Designing a minibinder against vitamin D-binding protein

The target is an albumin domain of rat vitamin D-binding protein: LERGRDYEKDKVCQELSTLGKDDFRSLSLILYSRKFPSSTFEQVSQLVKEVVSLTEECCAEGADPNCYDTRTSELSIKSCESDAPFPVHPGTSECCTKEGLERKLCMAALSHQPQEFPAYVEPTNDEICEAFRKDPKGFADQFLFEYSSNYGQAPLPLLVGYTKSYLSMVGSCCTSAKPTVCFLKERLQMKQ

The starting binder has 63 residues: QLEPYLSVFKNPRKRLRFSHFFQVFGLFGAGDLSDEEIERIEQEEEDLLNSYSEEEYEEMENL

Structure prediction before any mutation:
């Protein structure tokens, strides 16, 4: 049936429409960072960019009926290339021995693994605000990546809540007359 | 400048639906699904959404 063939595409198009592009992109960044915590920010960002692009193109009016299947198959193949600009997972090499649907299901089933990182060294408030002012959107993306990859085992509602509070704090405090006082107050409230 | 990121957090049910889609399909492309497989996927989504109480949803909305 066409329902079974088109179900995934119709579902992702519904998600894009319901969430809007910005929310779709940000959630994709969070979820891929959780799934691929050993990957670099550049690798995850590139994957998110390609997923948003193919989704917009394949969901557009008049798109080729085979757009989604073709583009996602190409993405799946690129994910298995040795010099891929895409995220890696310890189990990816096993999935890459499979083809088509079996490969995609294998990759979907990969478990989120805790990332063993060196002790986190928090930047100073001045360093945070400098990075924020230089590139606010890039700062936010970098933070979403770092937090989601480090705490990917947390329930999604807690992960989203903390990242929202943190980005709100940075946006508020870095534009405040007294950033240091602002950060002190906001950080205490976030610990509650 | 950060307002778009803050808006992503407004509707916990939409976020949970998307997270379930992502968990099922991952890097995209499940190929042809039988009606039975689609029913299972949809039941899993409904079960996920029903696993939270109204109080928990209110807490998520207020984060």
């Amino acid at each position: 049936l066409e329902r079974g063939r088109d179900y995934e595409k119709d579902k992702v198009c519904q998600e894009l429409s319901t969430l809007g592009k910005d929310d779709f992109r940000s959630l994709s960044l969070i979820l891929y960072s959780r799934k691929f915590p050993s990957s670099t920010f550049e690798q995850v960002s590139q994957l998110v960019k390609e997923v948003v692009s193919l989704t917009e193109e394949c969901c557009a009016e008049g798109a080729d009926p085979n757009c989604y299947d073709t583009r996602t198959s190409e993405l799946s193949i690129k994910s298995c290339e040795s010099d891929a600009p895409f995220p890696v997972h310890p189990g990816t090499s096993e999935c890459c021995t499979k083809e088509g649907l079996e490969r995609k299901l294998c990759m979907a089933a990969l478990s989120h693994q805790p990332q063993e990182f060196p002790a986190y060294v928090e930047p100073t408030n001045d360093e945070i605000c400098e990075a924020f002012r230089k590139d606010p959107k890039g700062f936010a993306d970098q933070f979403l990546f770092e937090y989601s990859s480090n705490y990917g085992q947390a329930p999604l509602p807690l992960l989203v809540g903390y990242t929202k509070s943190y980005l709100s704090m940075v946006g508020s405090c870095c534009t405040s007359a007294k950033p240091t006082v602002c950060f002190l107050k906001e950080r205490l409230q976030m610990k509650q | 400048q950060l307002e778009p990121y803050l808006s992503v957090f407004k509707n916990p049910r939409k976020r949970l639906r998307f997270s379930h889609f992502f968990q099922v399909f991952g890097l995209f492309g499940a190929g042809d699904l039988s009606d039975e497989e689609i029913e299972r996927i949809e039941q899993e989504e409904e079960d996920l959404l029903n696993s939270y109480s109204e109080e928990e949803y209110e807490e998520m909305e207020n984060l």

The site is built from target helices. Binder helix 2 lays phenylalanines along a hydrophobic surface that includes target V12, F24, L27 and L31, and the loop after it passes target E8 and Y32. Helix 3 meets target R3, Y7 and K11, while helix 1 and the binder's tail approach target K164. All structures and binding effects here are a model's predictions, with nothing measured. Each design mutates the running best, initially the starting binder.

The first design is P4S + L27F. Binder P4, in helix 1, grazes target D22 and D23, while loop residue L27 rests against target Y32, F36 and L47. The modelled interface improves, and both mutations are kept. S4 has no steady contact, but F27 reaches target V12, F24, Y32 and V51. The larger ring probably fills this hydrophobic pocket better, although its effect is not isolated.

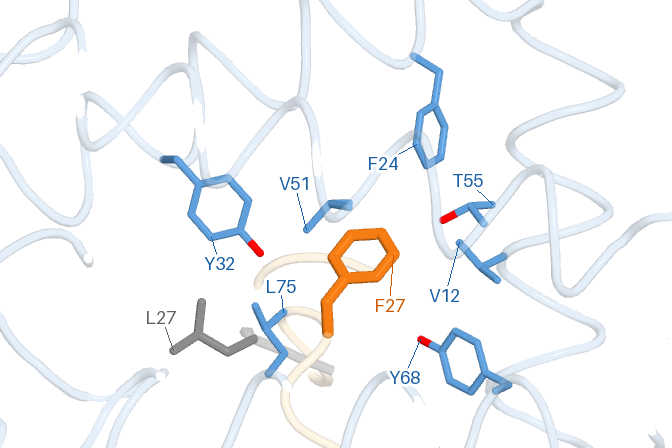
L27F among target V12, F24, Y32 and V51, with the old side chain gray, the new one orange and target residues blue. Only one of the repeated predictions is pictured each time, with dashes for its possible hydrogen bonds; only those that persist from model to model count as bonds in the text.

F28M + A30I changes the same loop. F28 touches target S76, F86, K104 and M107, and the A30 backbone hydrogen-bonds to target E8. This design ranks better and becomes the running best. M28 lies against target K104, M107 and A108, while I30 keeps the backbone bond and adds target L105. The binder's G29 backbone also gains a bond to target K104. Flexible methionine and extra hydrophobic surface may together seat the loop more snugly.

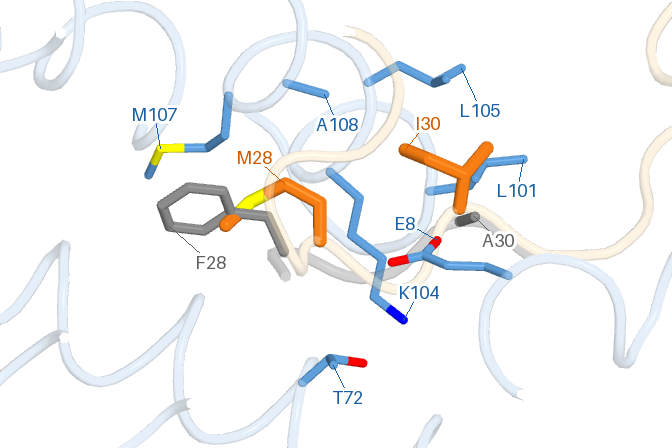
F28M + A30I beside target E8, K104, L105, M107 and A108.

Next comes F25I + N62D. F25, in helix 2, lies against target Y7 and E8, while N62, in helix 4, brushes target K164. The design ranks far worse. It cannot be placed reliably on the target, so losing the ring is only a plausible cause.

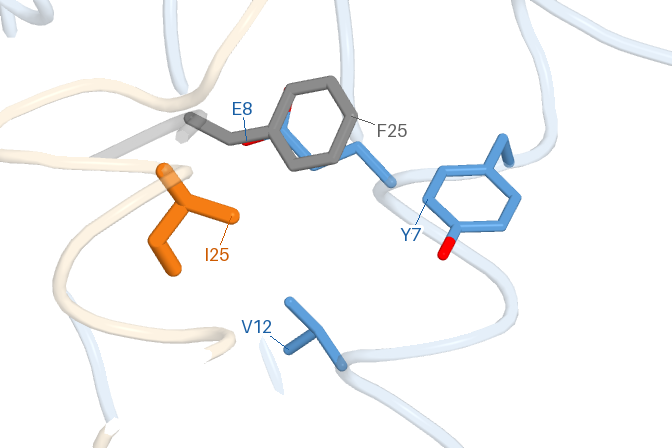
F25I near target Y7, E8 and V12.

F25S + I30V alters that ring again, along with the isoleucine touching target L105. The modelled interface deteriorates sharply. V30 retains its predecessor's contacts, whereas S25 keeps target E8 but loses Y7, and binder F27 and M28 lose some packing. Both replacements of F25 suggest that its broad aromatic face matters.

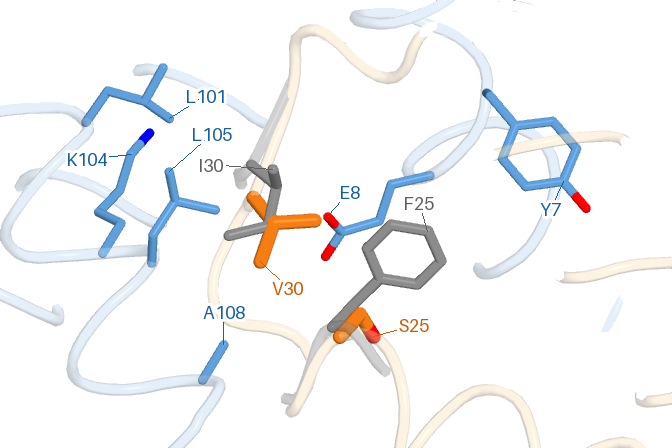
F25S + I30V with target Y7, E8 and L105.

In F18W + L63W, helix 2's F18 starts out surrounded by target E15, L19, F24, L27 and L31. Terminal L63 touches target G161 and bonds through its backbone to K164. The result ranks far worse, with no dependable pose. Tryptophan may be too bulky for the space around position 18.

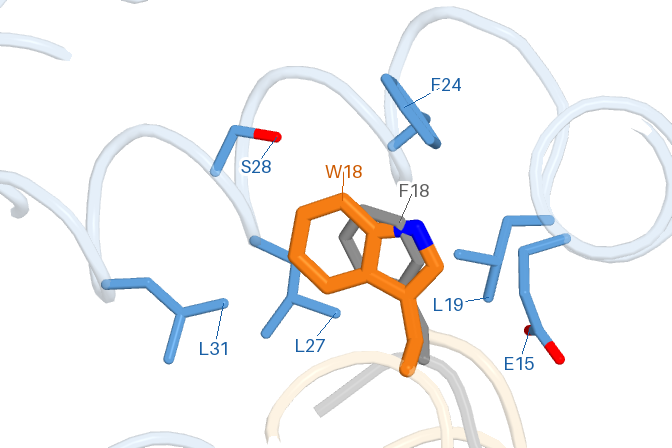
F18W amid target E15, L19, F24, L27 and L31.

D32L + E61D changes a loop residue skimming target G4 and R5 and a helix 4 residue skimming target K164. The ranking is essentially unchanged, and the running best stays. L32 now contacts target L1, G4 and R5, and the D61 backbone bonds to target K164. Added contacts need not mean a better design.

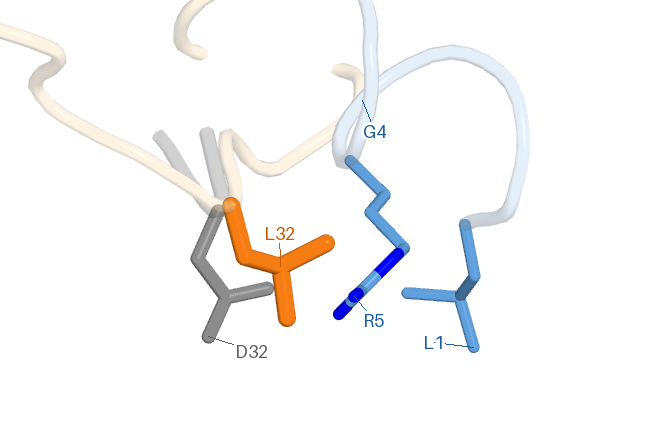
D32L beside target L1, G4 and R5.

M28F + Y52F replaces the methionine against target K104, M107 and A108 and a loop tyrosine against target P157. The modelled interface deteriorates greatly. F28 keeps the same partners, but binder G29 loses its bond to target K104, and F52 has no steady contact. Either loss could contribute.

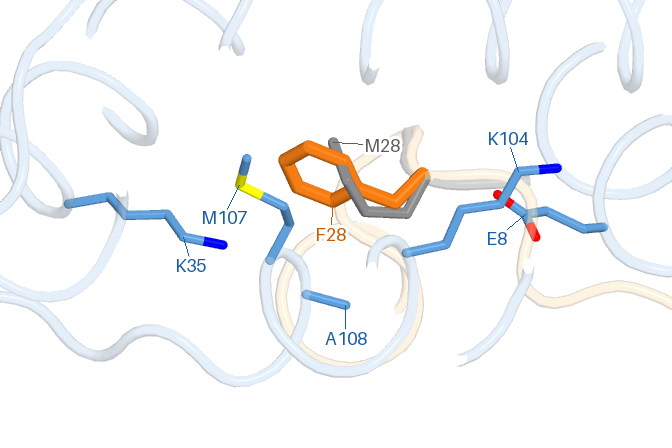
M28F beside target K104, M107 and A108.

D32Y + Y52S revisits the light contact with target G4 and R5 and the tyrosine on target P157. It ranks far worse, and its placement is uncertain. Removing Y52 is a suspect shared with the previous design, though a bulky Y32 on the binder could also interfere.

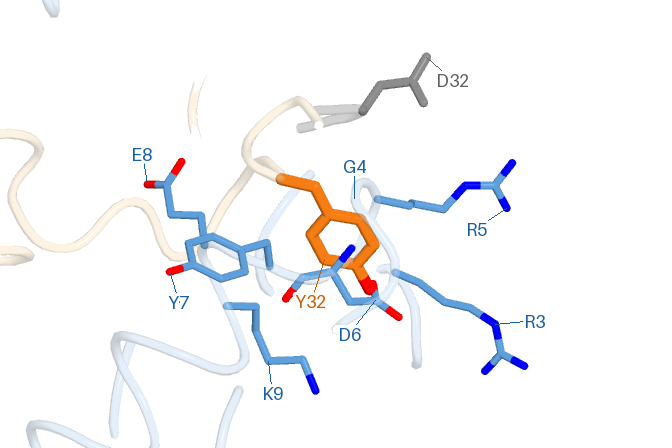
D32Y laid onto the earlier pose, near target R3, G4 and R5.

K14Q + Q23D falls within helix 2. K14 touches target L19 and hydrogen-bonds to the T18 backbone, while Q23 just reaches target A108. The modelled interface holds about level, and neither mutation is kept. Q14 rests on target T18 and L19, perhaps offsetting the lost bond, and binder D23 remains peripheral.

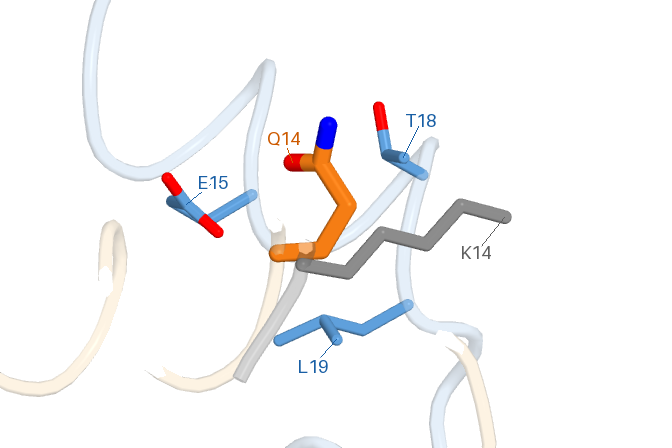
K14Q near target E15, T18 and L19.

G31D + D32T changes loop neighbors that both graze target G4 and R5. It ranks about the same and is set aside. D31 gains packing and a backbone bond with target R5 but sits near target D69, where charge repulsion may cancel the benefit. T32 makes only glancing contact.

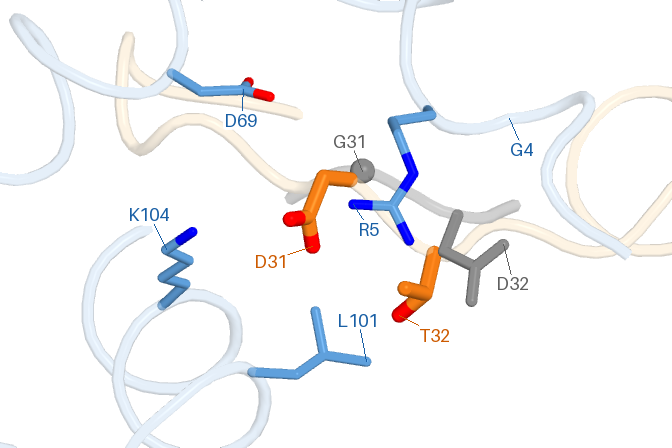
G31D + D32T with target G4, R5, D69 and L101.

F18L + I30R + D35E + I38S alters the ring beside target F24, the loop contact with target L105, and helix 3 residues touching target L1 and Y7, respectively. The design ranks far worse. No reliable pose emerges; reduced hydrophobic packing is a reasonable guess, but the mutations cannot be separated.

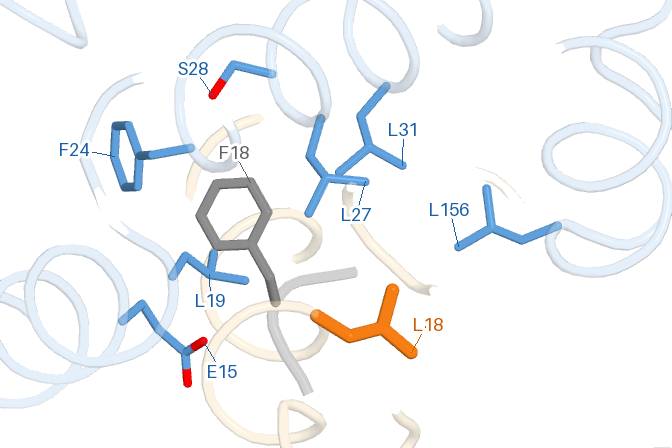
F18L laid onto the earlier pose, among target L19, F24, L27 and L31.

Q1L + E61V acts near the binder's ends, where Q1 brushes target K137 and E61 brushes target K164. The modelled interface deteriorates markedly. The pose shifts, binder L1 grazes target D23 and S26, V61 has no steady partner, and binder Y5 loses target A140. These modest contact changes do not explain so large a drop.

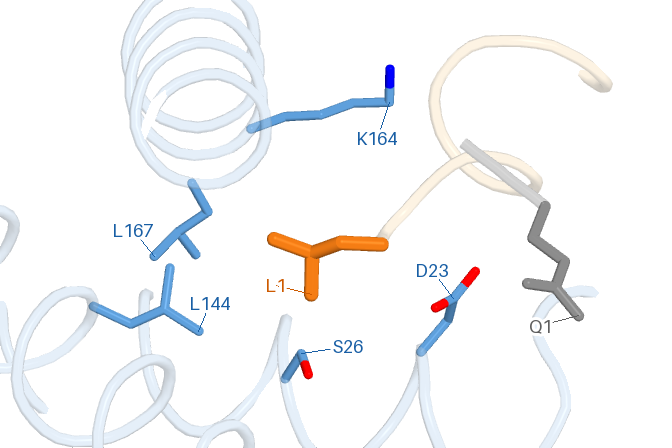
Q1L near target D23 and S26, with the old binder laid onto the new pose.

I30G + D32A trims I30, which holds target E8 and L105, and D32, at the edge of target G4 and R5. This ranks worse. A32 settles against target R5, but G30 loses both the backbone bond and the packing. Glycine probably leaves this stretch too loose.

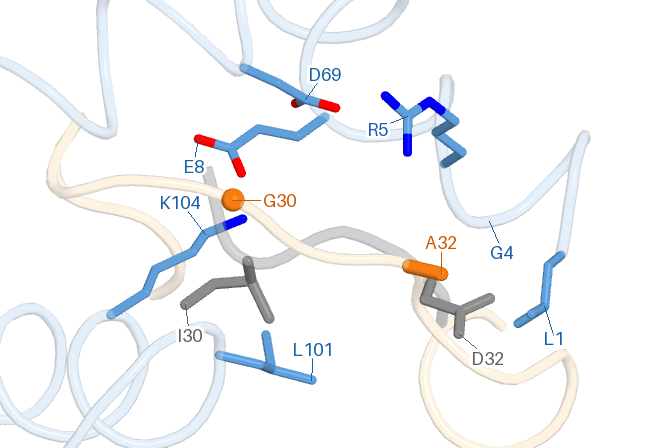
I30G + D32A near target R5, E8, D69 and K104.

In Y5F + Y52P, helix 1's Y5 initially hydrogen-bonds to target D141 and touches K137, A140 and L144, while Y52 meets target P157. The ranking is far worse, and no trustworthy pose is found. Losing the Y5 hydroxyl or constraining the loop with proline could each be responsible.

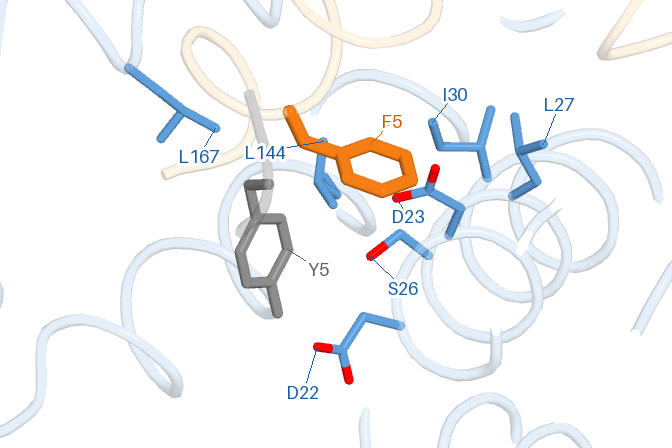
Y5F laid onto the earlier pose, near target D23, L144 and L167.

R17E + E45H reverses a helix 2 charge close to target E15 and replaces helix 3's salt-bridge partner for target K11. The design ranks far worse. Its pose is unresolved, but repulsion from target E15 and loss of the bridge would both fit.

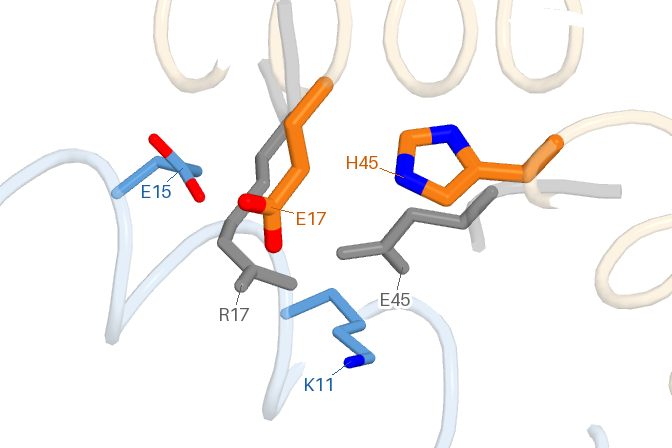
R17E + E45H beside target K11 and E15.

F18Y + F27L + I30L + E61Q spans helix 2, the following loop and helix 4. Binder F18 sits among target E15, L19, F24, L27 and L31, and F27 contacts target V12, F24, Y32 and V51. Binder I30 holds target E8 and L105, and E61 skims target K164. The modelled interface deteriorates steeply. The model cannot settle on a placement, so the new contacts are unknown. A hydroxyl in the mostly nonpolar surroundings of position 18, or a smaller side chain at 27, could contribute.

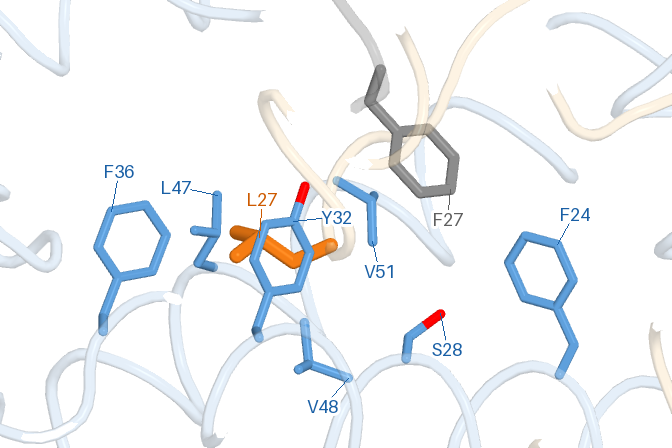
F27L laid onto the earlier pose, among target F24, Y32, F36, L47 and V51.

Next is R15W + G26A + D32G + L63A. R15, in helix 2, lies on target L27 and V160. Loop residue G26 grazes target Y32, D32 grazes target G4 and R5, and L63 meets target G161 and K164. The modelled interface improves, and all four are carried forward. W15 adds target L156 and P157, A26 contacts target A108, G32 stays marginal, and A63 keeps its backbone bond. Binder D35 gains a salt bridge to target R3, and binder M28 and M60 gain backbone bonds. Tryptophan plausibly suits this nonpolar patch, though the credit belongs to the set.

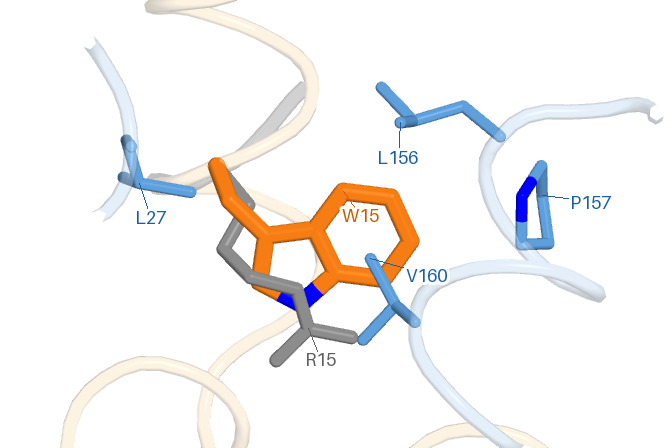
R15W against target L27, L156, P157 and V160.

D35H + I41A changes helix 3, where D35 pairs with target R3 and I41 lightly touches target Y7. The modelled interface deteriorates. Neither new residue holds a contact, binder L33 and E42 lose interactions with target Y7, and M28 loses its bond to target E8. The salt bridge may help position this whole region.

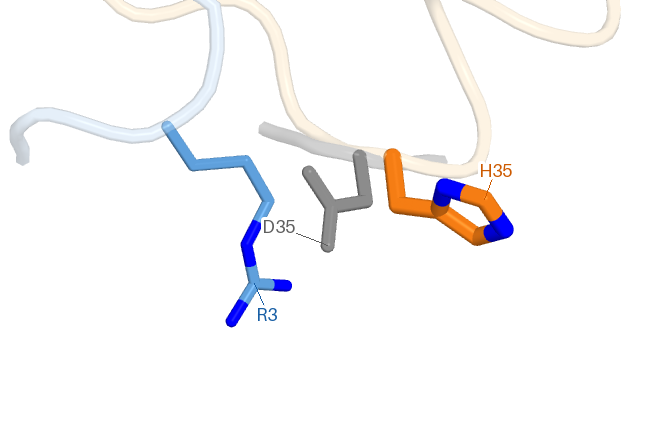
D35H beside target R3.

The best design overall carries P4S + R15W + G26A + L27F + F28M + A30I + D32G + L63A. It ranks far better than the start and has a confidently predicted interface: QLESYLSVFKNPRKWLRFSHFFQVFAFMGIGGLSDEEIERIEQEEEDLLNSYSEEEYEEMENA

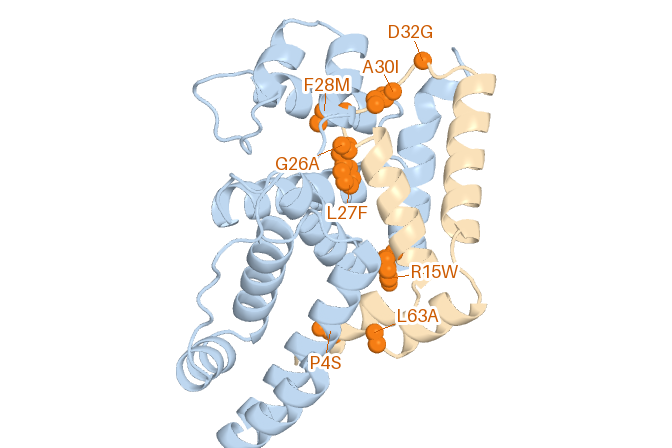
The final complex, with the target pale blue, the binder pale orange and side chains that differ from the start as orange spheres.

The predictions favor an aromatic core on the binder: F18, F21, F22 and F25 along helix 2, W15 against target L156 and P157, and F27 reaching target V12 and V51. In the loop they favor small A26, flexible M28 and hydrophobic I30 near target K104 to A108, with backbone bonds to target E8. Around this core, they favor tyrosines at binder positions 5 and 52, and acids at 35 and 45 facing target R3 and K11.

Binder positions 14, 23 and 32 appear more tolerant. Designs that resize F18, remove the F25 ring, reduce I30 to glycine, replace those tyrosines or break the salt bridges rank worse, so such changes look best avoided. Because every design combines mutations, each single-position preference remains an inference.